The target is a heme-binding protein from Pseudomonadota.

Target sequence: MKPEIAQQMAEAAMIHCREAGYQVGVTVVDRFGIPQVFLRDRYAGVHVYETSRRKAWTAVSFRTGTSDLDLATQPGNSSFGIRHLSEALPLGGGLVIDGGGSMVGGIGVSGAPGPDLDDECAQAGIDAVEDQIAF

Starting nanobody, numbered sequentially along the chain: QVQLQESGGGLVQAGGSLRLSCAASGTTDNIVLMGWYRQAPGKEREFVAAILSTGTIDYADSVKGRFTISRDNAKNTVYLQMNSLKPEDTAVYYCAVIRLDEELKKLFEYWGQGTQVTVSS

The predicted pose of the binder on its target:
């Protein structure tokens, strides 16, 4: 994904969380899980780089949002083994970024009070640049 | 459906080597992970090594530098080269495959029957 678009996406996600009252970190990765952009809001916690990066990495590695992976990786479910990987973080806030029908990368958000709120900020980031990804 | 066929286990003295193989057949499109787990008597199953469709390789700390995972994409076969084996490596080794089913939008996990590795002192 173009770095300028990745930066706009990350900024939009961060601002969405800020306007909702939360200070977060946002990482955008390419289709291989390599970071392109990280933004940390002024008062976001110290852990948000590692957690947002790992959420984004996890989403692209399994081509699945991390909220769905959280459910799928519980003991007795179909993807239990994923939780044992050192880089995996199957916790909501990680989303796949699609461009023109294929995965182009992933976004991870960390620092909101719950993983559903992290997901909302990540989705807002994608929505803000959706037309630019499709071209 | 994915079918897994494991081979290469056995008895070996400490310091020795073994090479495990696992061939995947059936519906092998969209495999996102191939890997190895192990279970010693009275212990929980633990992660050993994995190779992801992105090319990422991950190892448990206890095997780093001694074990090497590799994949033959043409054969859908994953290998585990185990060097400098120790008695604590004694376990049943399971091949695992995780596949994304595009129709159901779900990940499915498949396991081999396991192969015994015994390392004598």
């Amino acid at each position: 994904m173009k770095p300028e678009i990745a930066q706009q996406m990350a900024e939009a996600a961060m601002i969405h969380c800020r306007e909702a009252g939360y200070q977060v970190g946002v990482t955008v990765v390419d289709r291989f899980g390599i970071p392109q952009v990280f933004l940390r809001d002024r008062y976001a916690g110290v852990h948000v780089y590692e957690t947002s990066r790992r959420k984004a990495w996890t989403a692209v590695s399994f081509r699945t949002g991390t909220s769905d992976l959280d459910l799928a990786t519980q003991p007795g479910n179909s993807s239990f083994g994923i939780r044992h990987l050192s880089e995996a973080l199957p916790l909501g806030g990680g989303l796949v970024i699609d461009g023109g029908g294929s995965m182009v990368g992933g976004i991870g958000v960390s620092g909101a009070p719950g993983p559903d709120l992290d997901d909302e900020c990540a989705q807002a980031g994608i929505d803000a640049v959706e037309d630019q990804i499709a071209f | 459906q994915v079918q897994l066929q494991e081979s290469g286990g056995g008895l070996v003295q400490a310091g020795g080597s073994l090479r495990l193989s696992c061939a995947a057949s059936g519906t092998t499109d969209n495999i996102v992970l191939m890997g190895w787990y192990r279970q010693a008597p009275g212990k929980e199953r633990e992660f050993v090594a994995a190779i992801l469709s992105t090319g990422t390789i991950d190892y448990a700390d206890s095997v780093k530098g001694r074990f090497t995972i590799s994949r033959d994409n043409a054969k859908n076969t994953v290998y585990l080269q185990m060097n400098s084996l120790k008695p604590e490596d004694t376990a049943v080794y399971y091949c695992a495959v995780i596949r994304l089913d595009e129709e159901l939008k779900k990940l499915f996990e498949y396991w081999g029957q396991g192969t015994q590795v015994t390392v004598s002192s």

All structures and binding effects here are computed predictions, not laboratory measurements.

If V32Q and E109Y are applied to the binder, binding is predicted to go down. Val32 in CDR1 only grazes target Ser61, Phe62 and Arg63, and Glu109 in CDR3 brushes target Asn77, Ser79 and Phe80. The mutant has no reliable bound model, and neither mutation can be blamed alone.

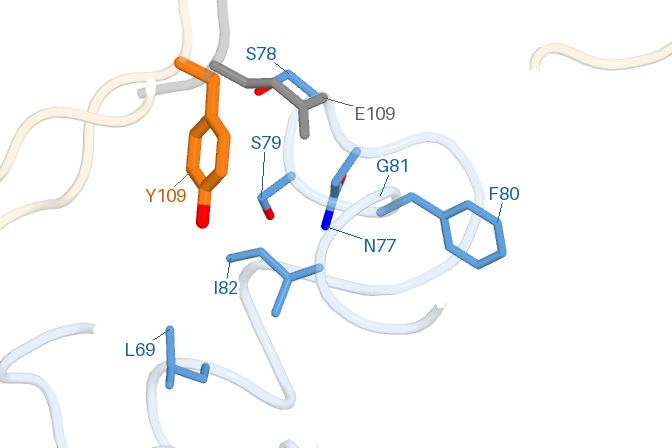
E109Y, with the old side chain in gray, the new one in orange, and target residues including Asn77, Ser79 and Phe80 in blue. Dashes in these pictures mark polar contacts in a single prediction; only those that persist from model to model count as bonds in the text.

The N30Y mutant loses predicted affinity. Asn30 in CDR1 hydrogen-bonds to target Arg63, and with tyrosine there the binder cannot be placed with confidence. A small amide may suit that arginine better than a bulky ring, at least in the starting design.

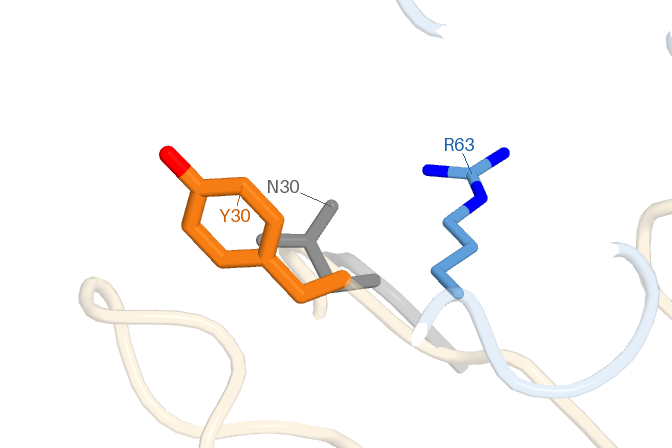
N30Y beside target Arg63.

The L52V mutant's modelled binding parallels that of the running best, so Leu52 stays. This CDR2 leucine rests against target Trp57 and Phe62. Valine keeps Trp57 and trades Phe62 for Ser61, while binder Thr56 gains a hydrogen bond to Trp57. A shorter branched hydrophobe seems adequate here.

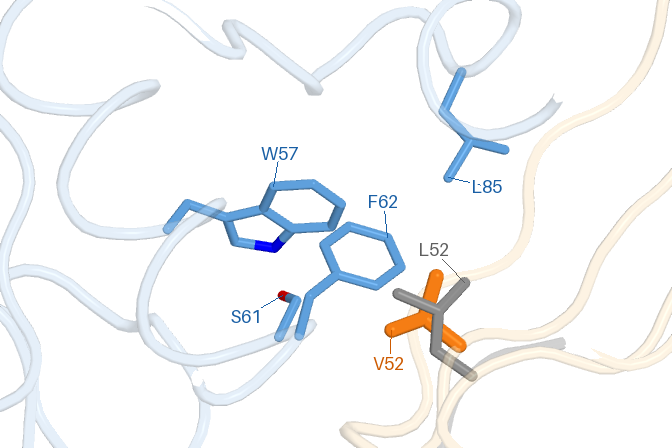
L52V with target Trp57, Ser61, Phe62 and Leu85.

Next is L52A, and predicted affinity worsens sharply. No dependable complex emerges. Since valine is tolerated, the likely explanation is that a lone methyl group is too small to cover the rings of target Trp57 and Phe62.

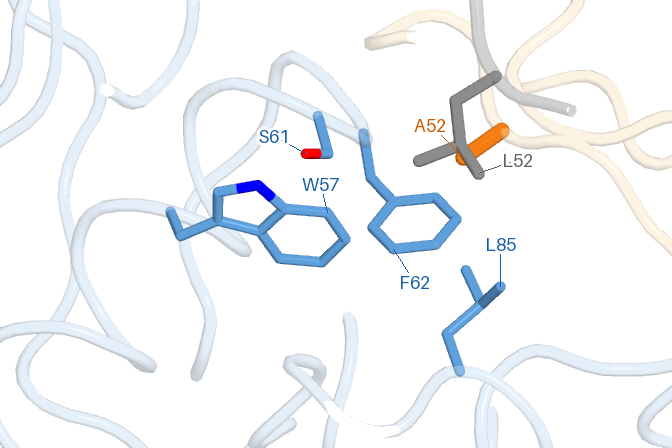
L52A near target Trp57, Ser61, Phe62 and Leu85.

With I98W in place, the target is expected to be engaged less well than by the running best. Ile98 in CDR3 makes an aliphatic contact with target Ile82. An indole may be too large for that space, though there is no trustworthy pose to check.

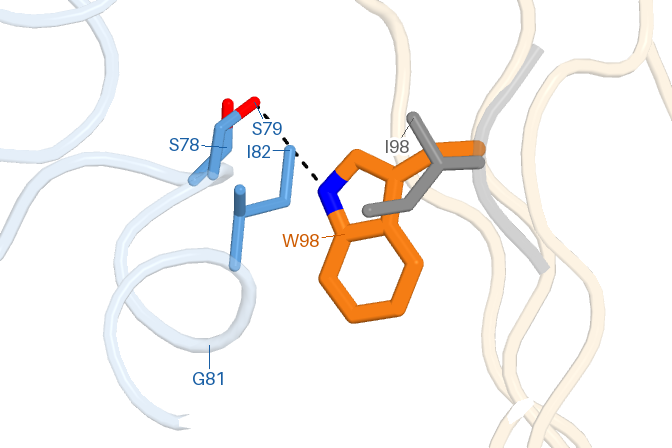
I98W with target Ser78, Ser79, Gly81 and Ile82.

If you apply L52R, computed binding goes down a long way, and the model settles on no clear arrangement. Arginine can stack on aromatic rings, but replacing leucine against target Trp57 and Phe62 probably means partly burying a charge, which is costly.

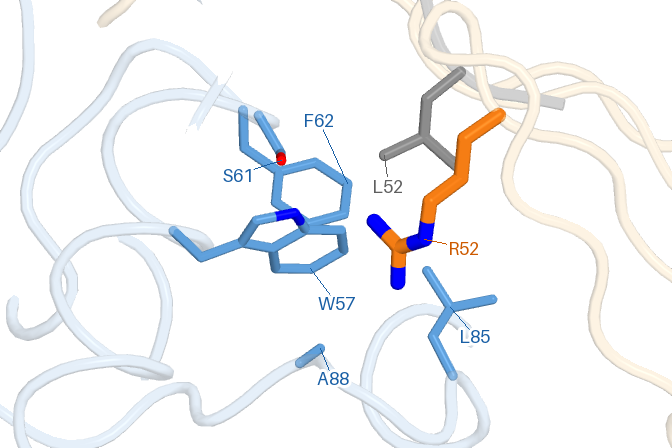
L52R among target Trp57, Phe62, Leu85 and Ala88.

The V32F and L52T double mutant loses a great deal of predicted affinity and yields no convincing complex. Threonine is about the size of valine but would bring a hydroxyl to target Trp57 and Phe62. Phenylalanine might crowd target residues 61 to 63, which binder Val32 only skims. Either could be responsible, and the starting design remains the running best.

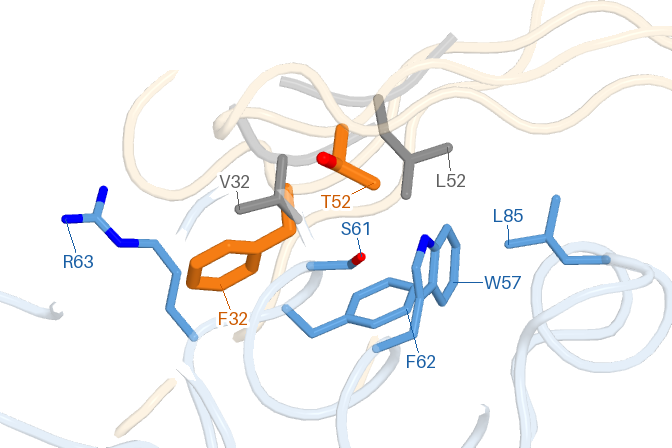
L52T and V32F with target Trp57, Ser61, Phe62 and Arg63.

The T54M and L100Y mutant's predicted binding far outperforms the running best. Thr54 in CDR2 hardly reaches the target, whereas methionine lies against target Phe32, Trp57 and Ser61, plausibly because a long, flexible, nonpolar chain fits well around rings. In CDR3, Tyr100 keeps the contact leucine makes with target Arg63 and could add a cation–π attraction. Binder Leu107 also picks up target Phe62. The credit cannot be divided, and both mutations carry forward.

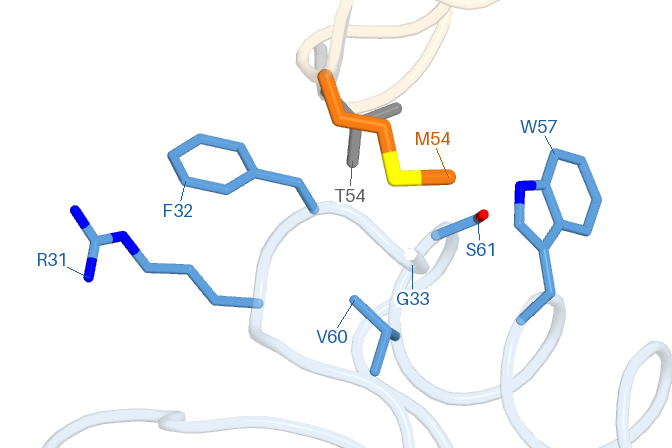
T54M with target Arg31, Phe32, Trp57 and Ser61.

Next comes L52I, with predicted affinity maintained. In the current model, binder Leu52 leans only on target Trp57. Isoleucine adds Phe62 and Leu85, and binder Ser53 gains a hydrogen bond to the target's Ser61 backbone. However, binder Met54 loses target Trp57 and Ser61, and binder Trp111 loses target Phe80. The changes appear to cancel, and leucine is kept.

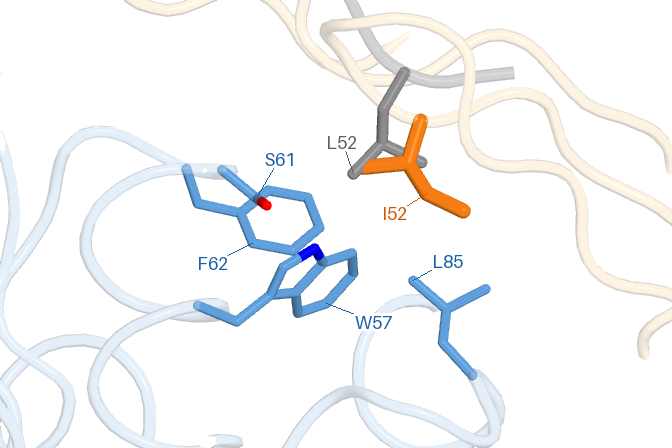
L52I beside target Trp57, Ser61, Phe62 and Leu85.

With T56Y in place, the target is predicted to be engaged better than by the running best. Thr56 in CDR2 touches only target Trp57. Tyrosine keeps that contact, extends across Leu85 and Glu87, and hydrogen-bonds to the backbone of Ser86 and Glu87. A ring with a polar tip seems well matched to nonpolar side chains beside exposed loop backbone. Binder Leu52 regains target Phe62, although binder Tyr37 loses its packing against target Gly81, and binder Met54 leaves target Phe32 and Ser61. T56Y carries forward.

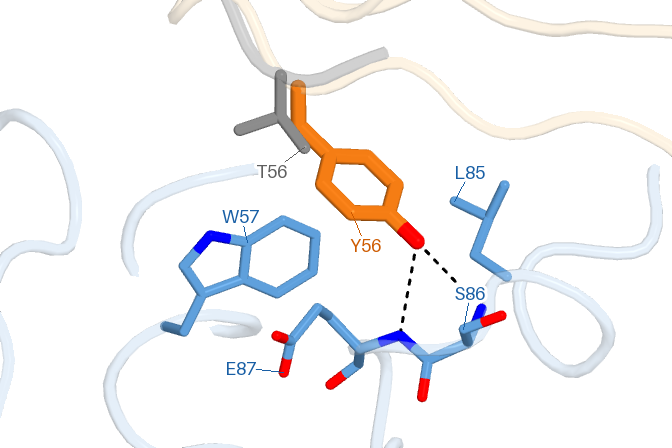
T56Y with target Trp57, Leu85, Ser86 and Glu87.

If E109K is applied, binding is expected to go down. In the running best, Glu109 hydrogen-bonds to target Ser78 and the backbone of Phe80, and also sits against Phe80. Lysine merely rests on Ser78. This target loop probably favors a hydrogen-bond acceptor, a role the lysine side chain cannot fill, so glutamate stays.

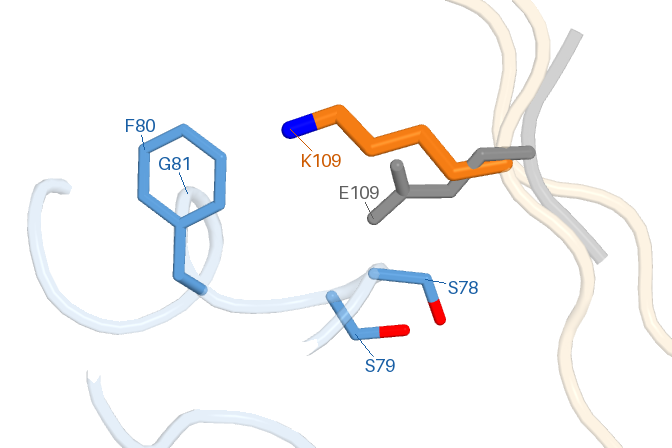
E109K with target Ser78, Ser79, Phe80 and Gly81.

The Y56I and L107V mutant loses much of its predicted affinity and is dropped. Isoleucine keeps target Trp57 but gives up all of tyrosine's contacts with target residues 85 to 87. At binder position 107 in CDR3, both leucine and valine make only glancing contact around target Phe62, Thr64 and Leu69, and packing elsewhere shifts both ways. Losing the tyrosine looks like the main cost, but this pair does not isolate it.

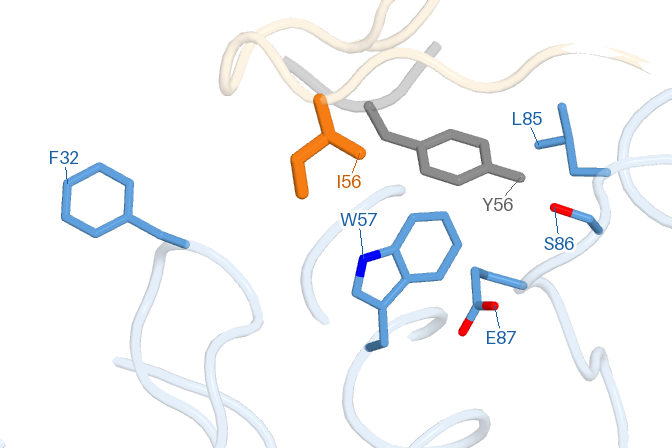
Y56I near target Trp57, Leu85, Ser86 and Glu87.

The N30Y mutant's computed binding, on this newer background, parallels that of the running best. Tyrosine stays against target Arg63 but lacks asparagine's hydrogen bond to it, and Asn30 is retained. The contacts do not explain why the same mutation hurts the starting design, but evidently a result can depend on the rest of the binder.

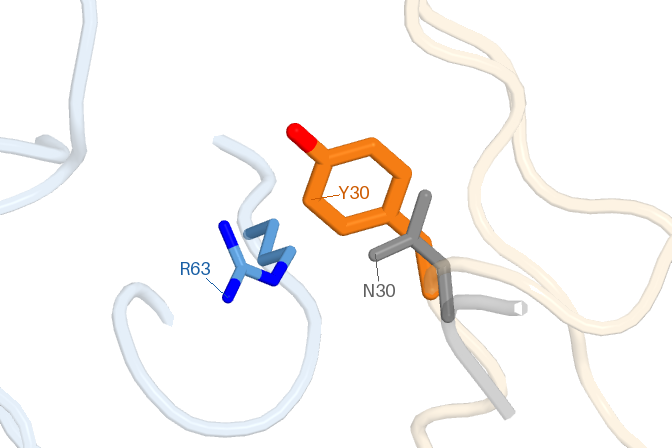
N30Y next to target Arg63.

For Y56I together with D58S, predicted affinity worsens greatly. Ile56 again holds only target Trp57. Asp58 in CDR2 hydrogen-bonds to both the side chain and backbone of target Ser86, whereas serine bonds to the His84 backbone and touches Leu85. Binder Met54 recovers target Phe32 and Ser61, while binder Leu52 loses target Phe62. Both mutations remove bonds to Ser86, so both may contribute, and neither is kept.

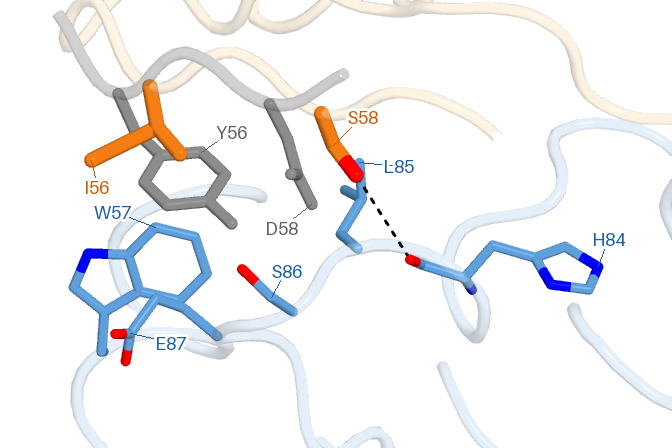
Y56I and D58S with target Trp57 and His84 through Glu87.

With S53W in place, modelled engagement of the target is better than with the running best. Ser53 in CDR2 has no stable contact. Tryptophan reaches target Phe32, Val60, Ser61 and Met103 and hydrogen-bonds to the Ser61 backbone, while binder Met54 shifts from target Trp57 to Ser61. The gain likely comes from a large ring covering a mostly nonpolar patch beyond serine's reach. S53W carries forward.

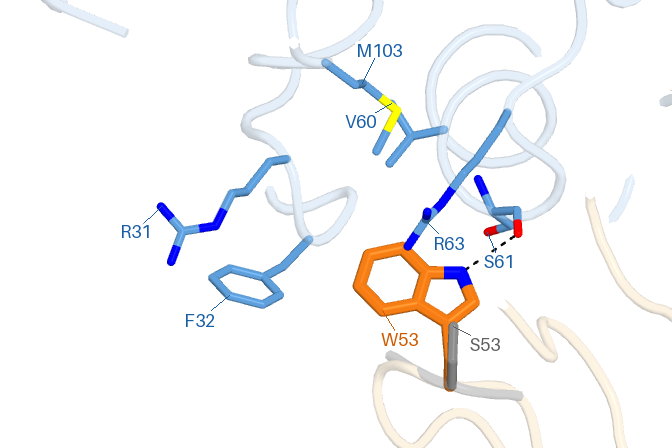
S53W among target Phe32, Val60, Ser61 and Met103.

If you apply the reversion Y56T, predicted binding goes down. Threonine retains target Trp57 but loses the packing with Leu85 and Glu87 and the hydrogen bonds to Ser86 and Glu87. This single change suggests that tyrosine's reach still matters with binder Trp53 present, and Tyr56 stays.

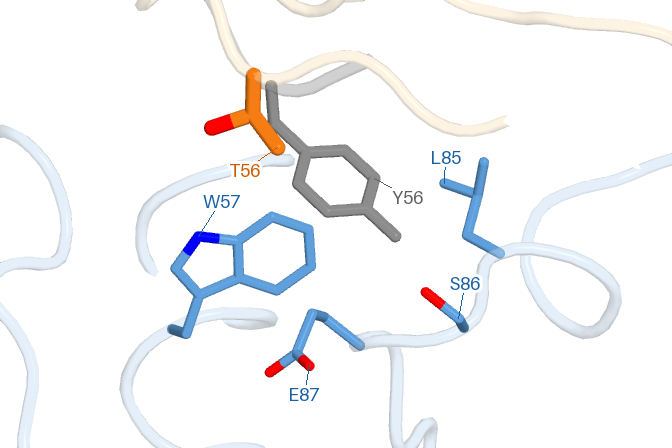
Y56T beside target Trp57, Leu85, Ser86 and Glu87.

The A50L and E109R mutant suffers a large loss of predicted affinity, with no reliable pose to inspect. Ala50 in CDR2 just brushes target Leu85, so leucine may not have room. Arginine would likely disrupt glutamate's hydrogen bonds to target Ser78 and the backbone of Ser79 and Phe80. That fits the lysine result, although the two mutations cannot be separated here.

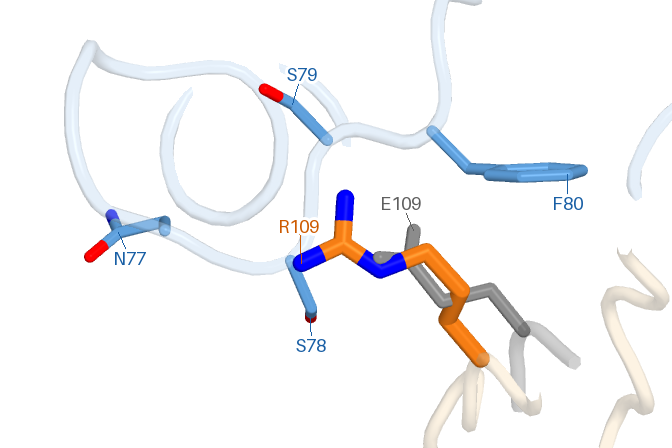
E109R with target Asn77, Ser78, Ser79 and Phe80.

The best design overall carries S53W, T54M, T56Y and L100Y, and is predicted to bind far better than the starting nanobody.

Final sequence: QVQLQESGGGLVQAGGSLRLSCAASGTTDNIVLMGWYRQAPGKEREFVAAILWMGYIDYADSVKGRFTISRDNAKNTVYLQMNSLKPEDTAVYYCAVIRYDEELKKLFEYWGQGTQVTVSS

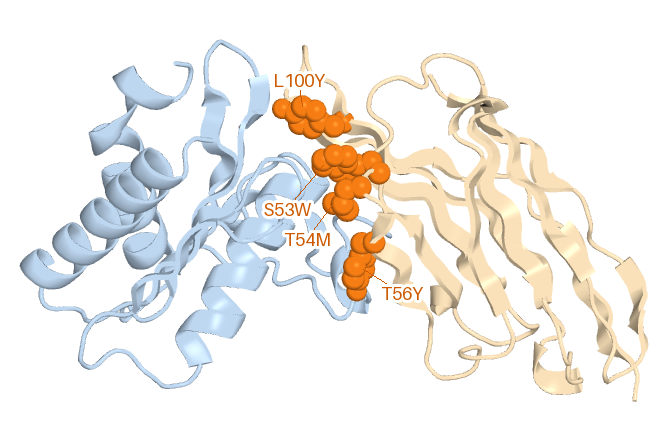
The final complex, with the target in pale blue, the binder in pale orange, and side chains that differ from the start as orange spheres.

For this target, the predictions favor large aromatics at two CDR2 positions: Trp53 over target Phe32, Val60 and Met103, and Tyr56 spanning target Trp57 and the 85–87 loop. Beside them, binder position 52 suits a medium, branched hydrophobe such as leucine, isoleucine or valine. Binder Met54 and Tyr100, finally against target Ser61 and Arg63 respectively, are supported only as a pair.

The favored design also keeps two binder carboxylates for hydrogen bonding, Asp58 to target Ser86 and Glu109 to the target's 78–80 loop, with more direct evidence for Glu109. Binder Ile98 sits against target Phe80 and Ile82. Framework Tyr37 meets target Gly81 and framework Phe47 meets target His84 and Leu85, though neither is varied here.

The predictions argue against alanine or arginine at binder position 52, tryptophan at 98, a positive charge at 109, and a short side chain in place of Tyr56.